The target was an ASCH domain-containing protein from the Microgenomates group.

Target sequence: MDKQSNVIGFAPNLVPLIKKGTKTLTYRVGDKYGYLKVGDKILFKNSENNKVVGELEITETNWTTFKDLPIDRQGHEIYPSKQAQKDTFKKYYKQDIKDNEPILVLGFKLLTLQKGN

Starting antibody Fv, numbered sequentially along each chain: VH: DVQLQESGPSLVKPSQTLSLTCSVTGDSISDWYWSWIRKFPGNRLEYMGYVLSNGNSYYNPSLKSRISITRDTSKNQYYLDLNSVTTEDTATYYCANVNLRYWGQGTLVTVSA VL: DIVLTQSPATLSVTPGNSVSLSCRASQSIKFPLHWYQQKSHESPRLLIKFASQLLSGIPSRFSGSGSGTDFTLSINSVETEDFGMYFCQQAYQQPYTFGGGTKLEIK

Modelled complex:
Amino acid sequence: MDKQSNVIGFAPNLVPLIKKGTKTLTYRVGDKYGYLKVGDKILFKNSENNKVVGELEITETNWTTFKDLPIDRQGHEIYPSKQAQKDTFKKYYKQDIKDNEPILVLGFKLLTLQKGN
Amino acid sequence: DVQLQESGPSLVKPSQTLSLTCSVTGDSISDWYWSWIRKFPGNRLEYMGYVLSNGNSYYNPSLKSRISITRDTSKNQYYLDLNSVTTEDTATYYCANVNLRYWGQGTLVTVSA
Amino acid sequence: DIVLTQSPATLSVTPGNSVSLSCRASQSIKFPLHWYQQKSHESPRLLIKFASQLLSGIPSRFSGSGSGTDFTLSINSVETEDFGMYFCQQAYQQPYTFGGGTKLEIK
Repeated sequence: MDKQSNVIGFAPNLVPLIKKGTKTLTYRVGDKYGYLKVGDKILFKNSENNKVVGELEITETNWTTFKDLPIDRQGHEIYPSKQAQKDTFKKYYKQDIKDNEPILVLGFKLLTLQKGN
Repeated sequence: DVQLQESGPSLVKPSQTLSLTCSVTGDSISDWYWSWIRKFPGNRLEYMGYVLSNGNSYYNPSLKSRISITRDTSKNQYYLDLNSVTTEDTATYYCANVNLRYWGQGTLVTVSA
Repeated sequence: DIVLTQSPATLSVTPGNSVSLSCRASQSIKFPLHWYQQKSHESPRLLIKFASQLLSGIPSRFSGSGSGTDFTLSINSVETEDFGMYFCQQAYQQPYTFGGGTKLEIK
């Protein structure tokens, strides 16, 4: 991954949770979003159809390891186990995820919705 | 393949504005976030800042009152303006993406009377 | 600002020997510590991200280690193409900062 992005994608089933305000965290591998700071704004999209849904404000940035990443933190969808979390990350990033893998924790809140949403 | 190339004057007089252009090929600048870095004599590197649409921007506090980074998507270019330069602004200036994976070749700007 | 102190400032080595370059941070940083090579008349080239993750296309004789405040770039069996400047850079906290560099030169 060699490119930063001005849009952040979410699976379609997560988009309603962001709109509702119950999903306020995302966990990311790599440096694609490492430039973000608290107060920054970023557009978010439905990753299936690539349509922009709205705009988020970043409320937290923190670096941790995969080992220390919780499976059940409020604001994030719950993983049934650490192995399930690892399997999900392997699927998304198409690589083995080591315990010491750097993970960016992004907190956010909804600022606006794109017209028609 | 993203490629970056700096252009602009090699000599600027003190108190003037240093203005540089970064021309980007191989992708649209609207899909990327872009920065300026400079290297002083003596090999000290300084991350100057970056600009994003919608208010996501950062200018190094050492330069905040003097620096402006802007872009023109129709020309696929972005720009550095550094106001009120002194001889201490003499450096090689690089454009790069915000994560410093892709760099231009650099351009030396000398500030001298 | 987070100060990165690189040592030694200059390192003279005969090709074939191995070297280690140090980067020390003025406060603990977690992971976004990156290493760049810059040869004469070239732009910096990213070698290692997150202290230890070697970029694709970089020779395996390069490796990185460390966490917190102490970070090391190692070059196993230095080759003549490796001579030049090496910089560490932190992307943990703005302003992002670079170390002062280590010049790797032929002995």

All structures and binding outcomes described here were computed rather than measured.

## Mutant 1

With heavy-chain D27->K + light-chain P32->A + light-chain Y92->F, the predicted grip on the target was far looser than that of the starting design, which remained the template. D27 had formed a salt bridge with target K3, while P32 and Y92 had rested against target W63. The mutant could not be placed reliably on the target. Lysine facing lysine may have caused repulsion, but no single replacement could be blamed.

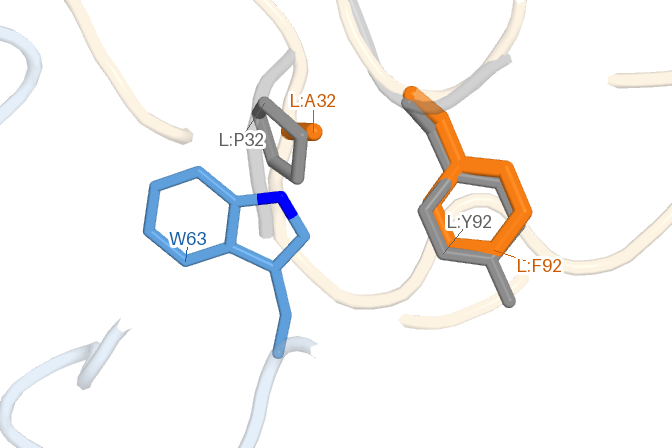
Light-chain Y92->F + P32->A, overlaid on the template's pose, with old side chains gray, new ones orange and target W63 blue. In every panel, a dashed line is a polar contact in that particular model; the discussion ignores those that don't recur across predictions.

## Mutant 2

For light-chain P32->Y + A91->Y, the computed binding verdict was strongly unfavorable. P32 had lain against target W63, and A91 had just brushed target G34. No dependable binding arrangement emerged afterward. Tyrosine is much larger than either original residue, so crowding was a plausible cause.

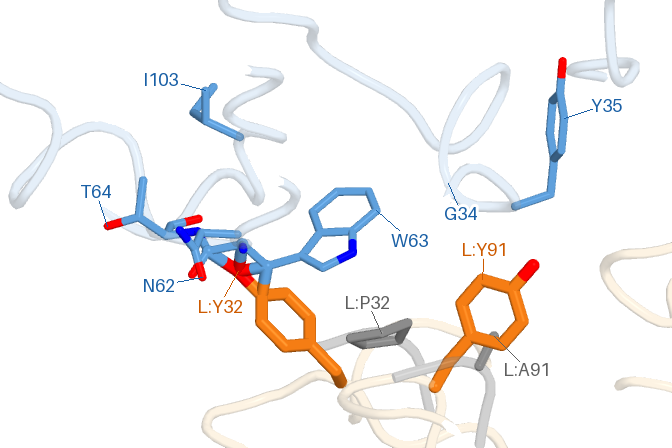
Light-chain P32->Y + A91->Y among target residues including G34, Y35 and W63.

## Mutant 3

When heavy-chain S30->G + light-chain Q53->S was modeled, the complex was greatly destabilized. The backbone of S30 had hydrogen-bonded to target N6, and Q53 had bonded to target E101. Glycine can make a loop more flexible, and serine has less reach than glutamine. Either might have mattered, but the mutant's position was too uncertain to tell.

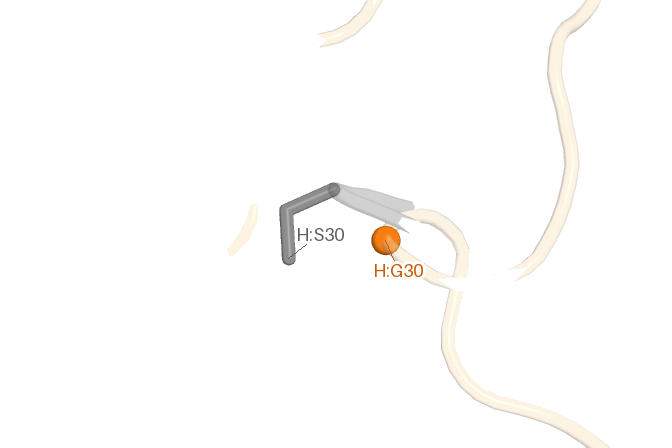
Heavy-chain S30->G, with no target residue near enough to be drawn.

## Mutant 4

If tested, light-chain Q94->H was expected to come out about level with the template. Histidine leaned on target K37 just as glutamine had, apparently adding nothing new. The starting design stayed as the template.

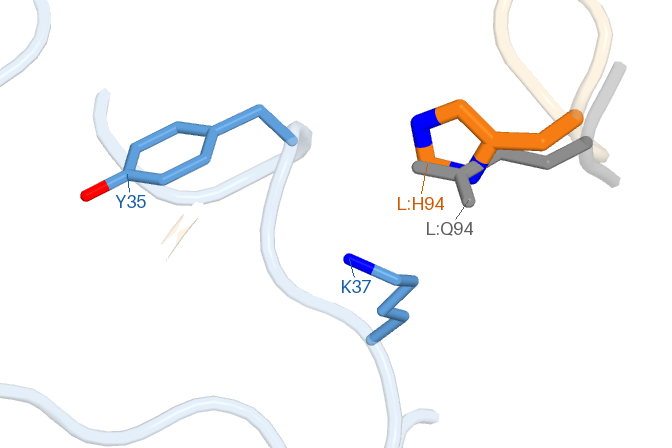
Light-chain Q94->H beside target Y35 and K37.

## Mutant 5

The heavy-chain N99->R mutant's predicted grip was looser than the template's. In CDR-H3, N99 had hydrogen-bonded to the backbone of target D31. Arginine might seem a natural partner for an aspartate, yet no trustworthy complex resulted. A bond to the backbone depends on distance and direction, which the shorter asparagine probably supplied better.

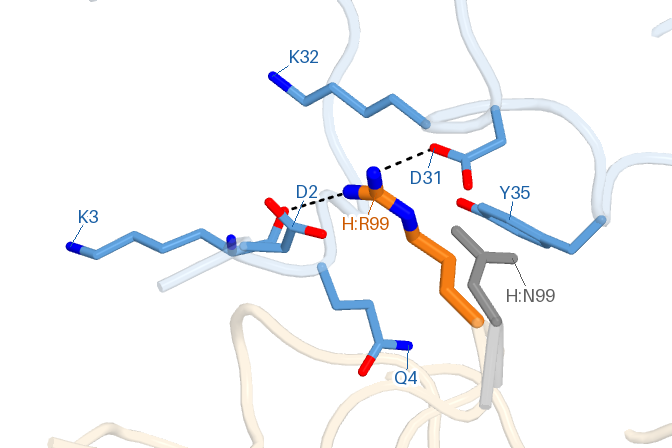
Heavy-chain N99->R near target residues including Q4, D31 and K32.

## Mutant 6

For heavy-chain D31->N + light-chain P32->V, the predicted binding verdict was favorable, and this mutant became the template. Heavy-chain D31 had grazed target Q4, whereas N31 lightly touched target K3, Q4 and S5. Valine kept proline's contact with target W63, offering a small nonpolar surface suited to that ring.

Elsewhere, heavy-chain N54 gained a hydrogen bond to the backbone of target K41, and light-chain Q53 settled against target P102. Heavy-chain Y33 lost its backbone bond to target Q4, and light-chain K30 and Y92 left target W63. The benefit may have come from this wider adjustment, and neither replacement could be credited alone.

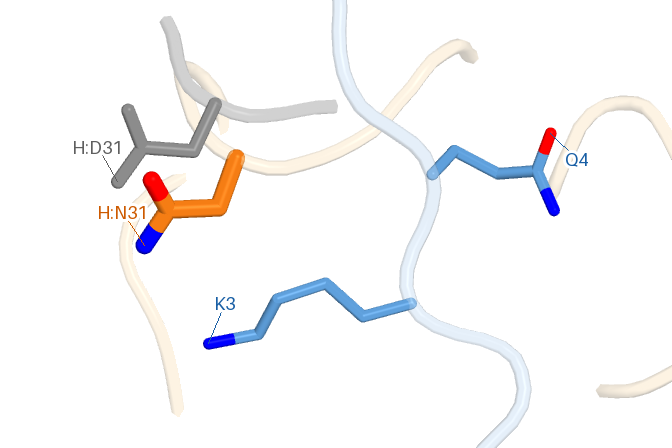
Heavy-chain D31->N next to target K3 and Q4.

## Mutant 7

Modeling heavy-chain L52->D gave a destabilized complex, so the template was kept. This CDR-H2 leucine had packed against target Y35, while aspartate found no lasting partner. Heavy-chain Y33, Y50 and N54 also lost hydrogen bonds to the target backbone at N6, Y35 and K41, respectively. A charged group is costly to shield from water, which likely made it a poor substitute beside an aromatic ring.

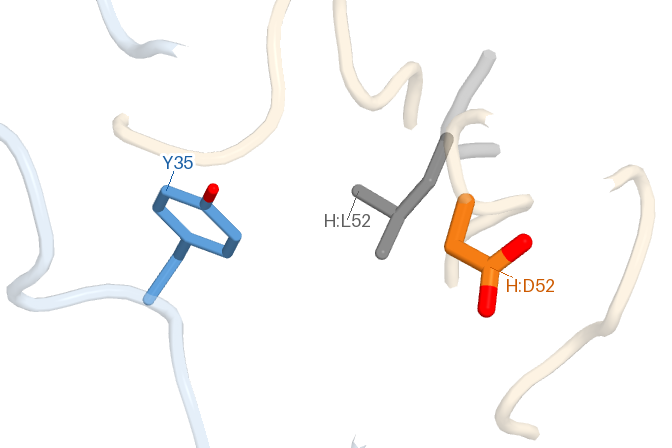
Heavy-chain L52->D beside target Y35.

## Mutant 8

Heavy-chain S30->N was predicted to finish roughly even with the template and was not carried forward. By now S30 only skimmed target N6, and asparagine made no consistent contact. Exchanging small polar residues at the rim of the interface seemed to matter little.

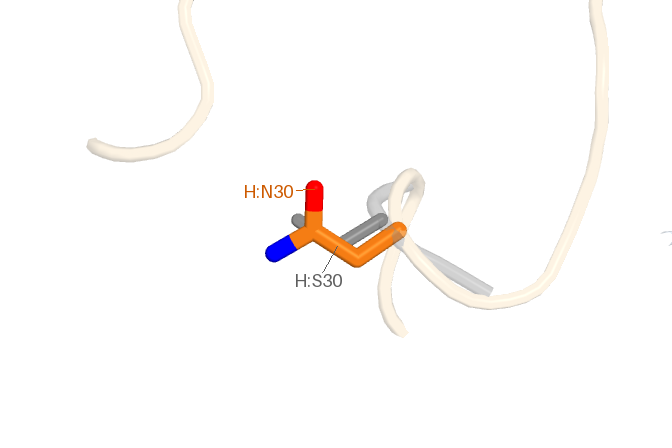
Heavy-chain S30->N, with no target residue within drawing distance.

## Mutant 9

With light-chain Q94->H made on the current template, the predicted grip was tighter than before, and the replacement was retained. Here Q94 had only glanced off target Y35. Histidine hydrogen-bonded to the backbone of Y35 and lay against target K37, as suits a ring with both polar nitrogens and a flat face.

The same replacement had been neutral in mutant 4. The changes from mutant 6 presumably altered how CDR-L3 met the target, showing why a neutral replacement can be worth revisiting.

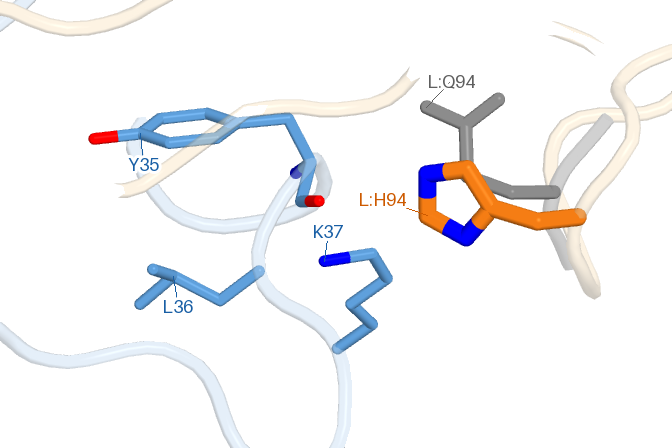
Light-chain Q94->H alongside target Y35, L36 and K37.

## Mutant 10

For heavy-chain Y33->H, the computed verdict on binding was favorable, making this the new template. Both rings packed against target Q4, S5, N6 and Y35. Tyrosine had hydrogen-bonded to the backbone of S5 and N6, whereas histidine bonded to Y35.

Heavy-chain S53 moved its hydrogen bond from the side chain of target N6 to its backbone, and heavy-chain N54 and N56 lost theirs to the backbone of target K41. The smaller ring may have fitted well enough to outweigh those losses.

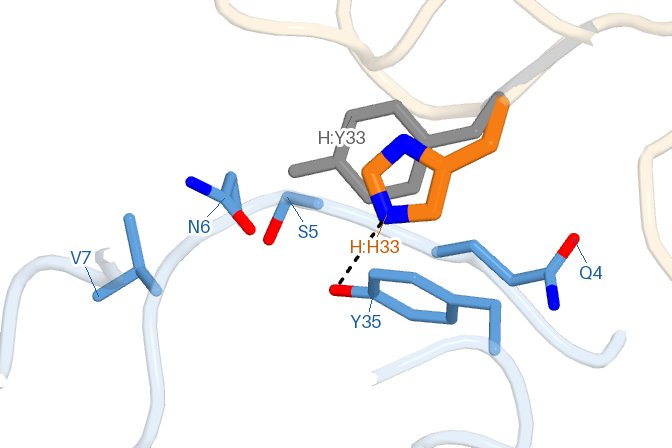
Heavy-chain Y33->H among target Q4, S5, N6, V7 and Y35.

## Mutant 11

When heavy-chain V98->N was modeled, the complex was destabilized, and valine was kept. V98 had rested on target Q4, but asparagine held no steady contact. Heavy-chain N31 lost its backbone bond with Q4, and heavy-chain H33 stopped packing there. New contacts from heavy-chain W32 to target K3, S5 and K32 evidently did not compensate. The nonpolar valine may have helped seat Q4 against CDR-H1.

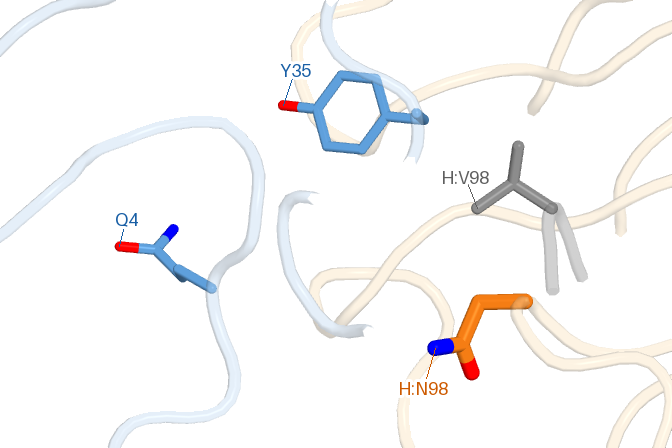
Heavy-chain V98->N near target Q4 and Y35.

## Mutant 12

In a test, heavy-chain W32->H + light-chain F50->H + light-chain Y96->I was expected to fall far behind the template. W32 had contacted target D2 and K3 and bonded backbone to backbone with Q4. F50 had covered target G30, D31, W63 and P102, and Y96 had hydrogen-bonded to the backbone of target G34. The mutant had no credible placement. Shrinking these aromatic residues together probably removed too much contact surface, though their separate effects were unknown.

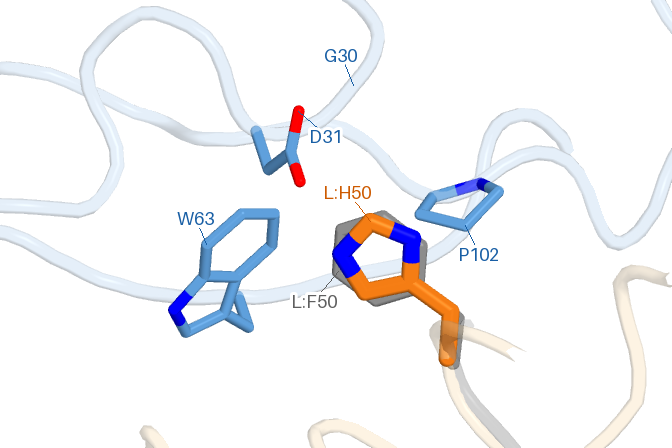
Light-chain F50->H, overlaid on the template's pose, with target G30, D31, W63 and P102.

## Mutant 13

With heavy-chain D27->G + light-chain V32->P + light-chain F50->I, the modeled grip was far looser, and the template stood. Glycine gave up the salt bridge to target K3. Proline still met target W63, and isoleucine reached the same residues as phenylalanine, though perhaps less snugly.

Heavy-chain S53 gained contacts with target N6, but heavy-chain N31 and H33 lost interactions with target Q4, and heavy-chain Y50 lost its bond to the backbone of target Y35. The missing charge pair, the restored proline and the absent ring could each have contributed.

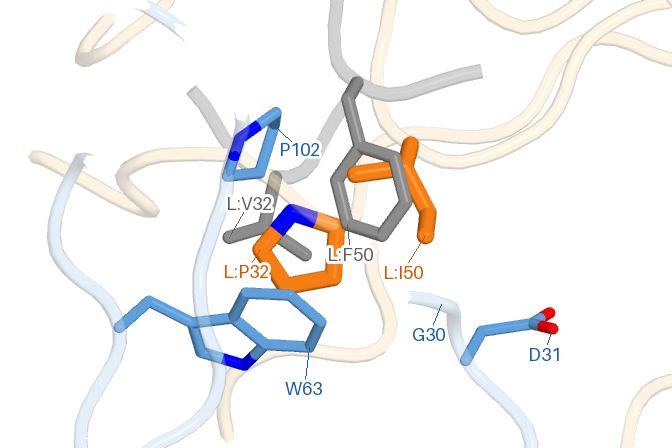
Light-chain F50->I + V32->P with target G30, D31, W63 and P102.

## Mutant 14

For heavy-chain W32->D + light-chain Q53->F + light-chain Y96->W, the predicted binding verdict was favorable, and all three entered the template. D32 exchanged tryptophan's contacts at target D2, K3 and Q4 for a hydrogen bond from its own backbone to target S5. F53 gave up glutamine's bond to target E101 but spread across N100, E101 and P102. W96 packed against target G34 and Y35 in place of tyrosine's bond to the G34 backbone.

Heavy-chain Y50 and N99 also gained packing against target Y35 and D31, respectively. Broader aromatic contact plausibly repaid the lost hydrogen bonds, although no replacement was tried alone.

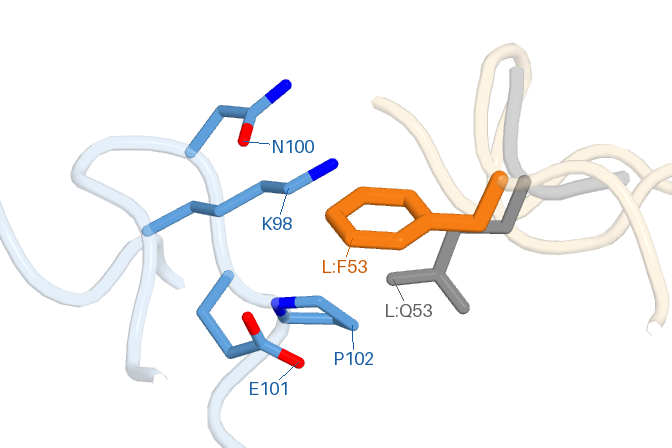
Light-chain Q53->F beside target K98, N100, E101 and P102.

## Mutant 15

Once heavy-chain S28->D + light-chain F50->Y was modeled, the complex was destabilized, and the pair was dropped. Neither serine nor aspartate at position 28 engaged the target steadily. Tyrosine kept phenylalanine's contacts with target W63 and P102 but lost G30 and D31. Packing also disappeared between heavy-chain Y50 and target Y35, light-chain K30 and target W63, and light-chain F53 and target E101. The added hydroxyl may have fitted poorly, though an effect of the new charge could not be excluded.

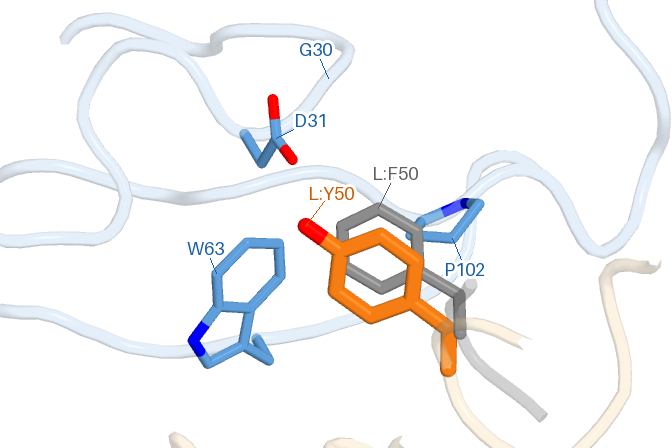
Light-chain F50->Y among target G30, D31, W63 and P102.

## The final design and its lessons

Mutant 14 was the best overall, with predicted binding far better than that of the starting design. It carried heavy-chain D31->N + W32->D + Y33->H and light-chain P32->V + Q53->F + Q94->H + Y96->W.

Final sequence: VH: DVQLQESGPSLVKPSQTLSLTCSVTGDSISNDHWSWIRKFPGNRLEYMGYVLSNGNSYYNPSLKSRISITRDTSKNQYYLDLNSVTTEDTATYYCANVNLRYWGQGTLVTVSA VL: DIVLTQSPATLSVTPGNSVSLSCRASQSIKFVLHWYQQKSHESPRLLIKFASFLLSGIPSRFSGSGSGTDFTLSINSVETEDFGMYFCQQAYQHPWTFGGGTKLEIK

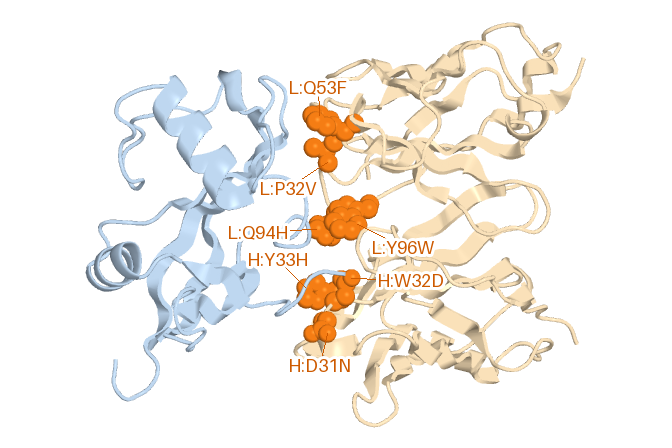
The whole final complex, with the target pale blue, the binder pale orange and side chains that differ from the start as orange spheres.

The predictions favored aromatic and nonpolar side chains around target W63 and P102. Light-chain F31, F50, F53 and Y92 supplied the rings there, with a compact valine at light-chain position 32. Around target Y35, they favored packing combined with well-placed hydrogen bonds, from heavy-chain H33, Y50 and L52 and light-chain H94 and W96. Polar contacts completed the modeled interface: heavy-chain N99 and light-chain K49 held target D31, while the backbones of heavy-chain N31 and D32 bonded to target S5.

The clearest things to avoid, according to the single-replacement predictions, were aspartate at heavy-chain 52, asparagine at heavy-chain 98 and arginine at heavy-chain 99. Less certainly, because these changes came only in combinations, the predictions favored keeping light-chain F50 and heavy-chain D27, and avoiding glycine at heavy-chain 30, serine at light-chain 53 and bulky rings at light-chain 32 and 91.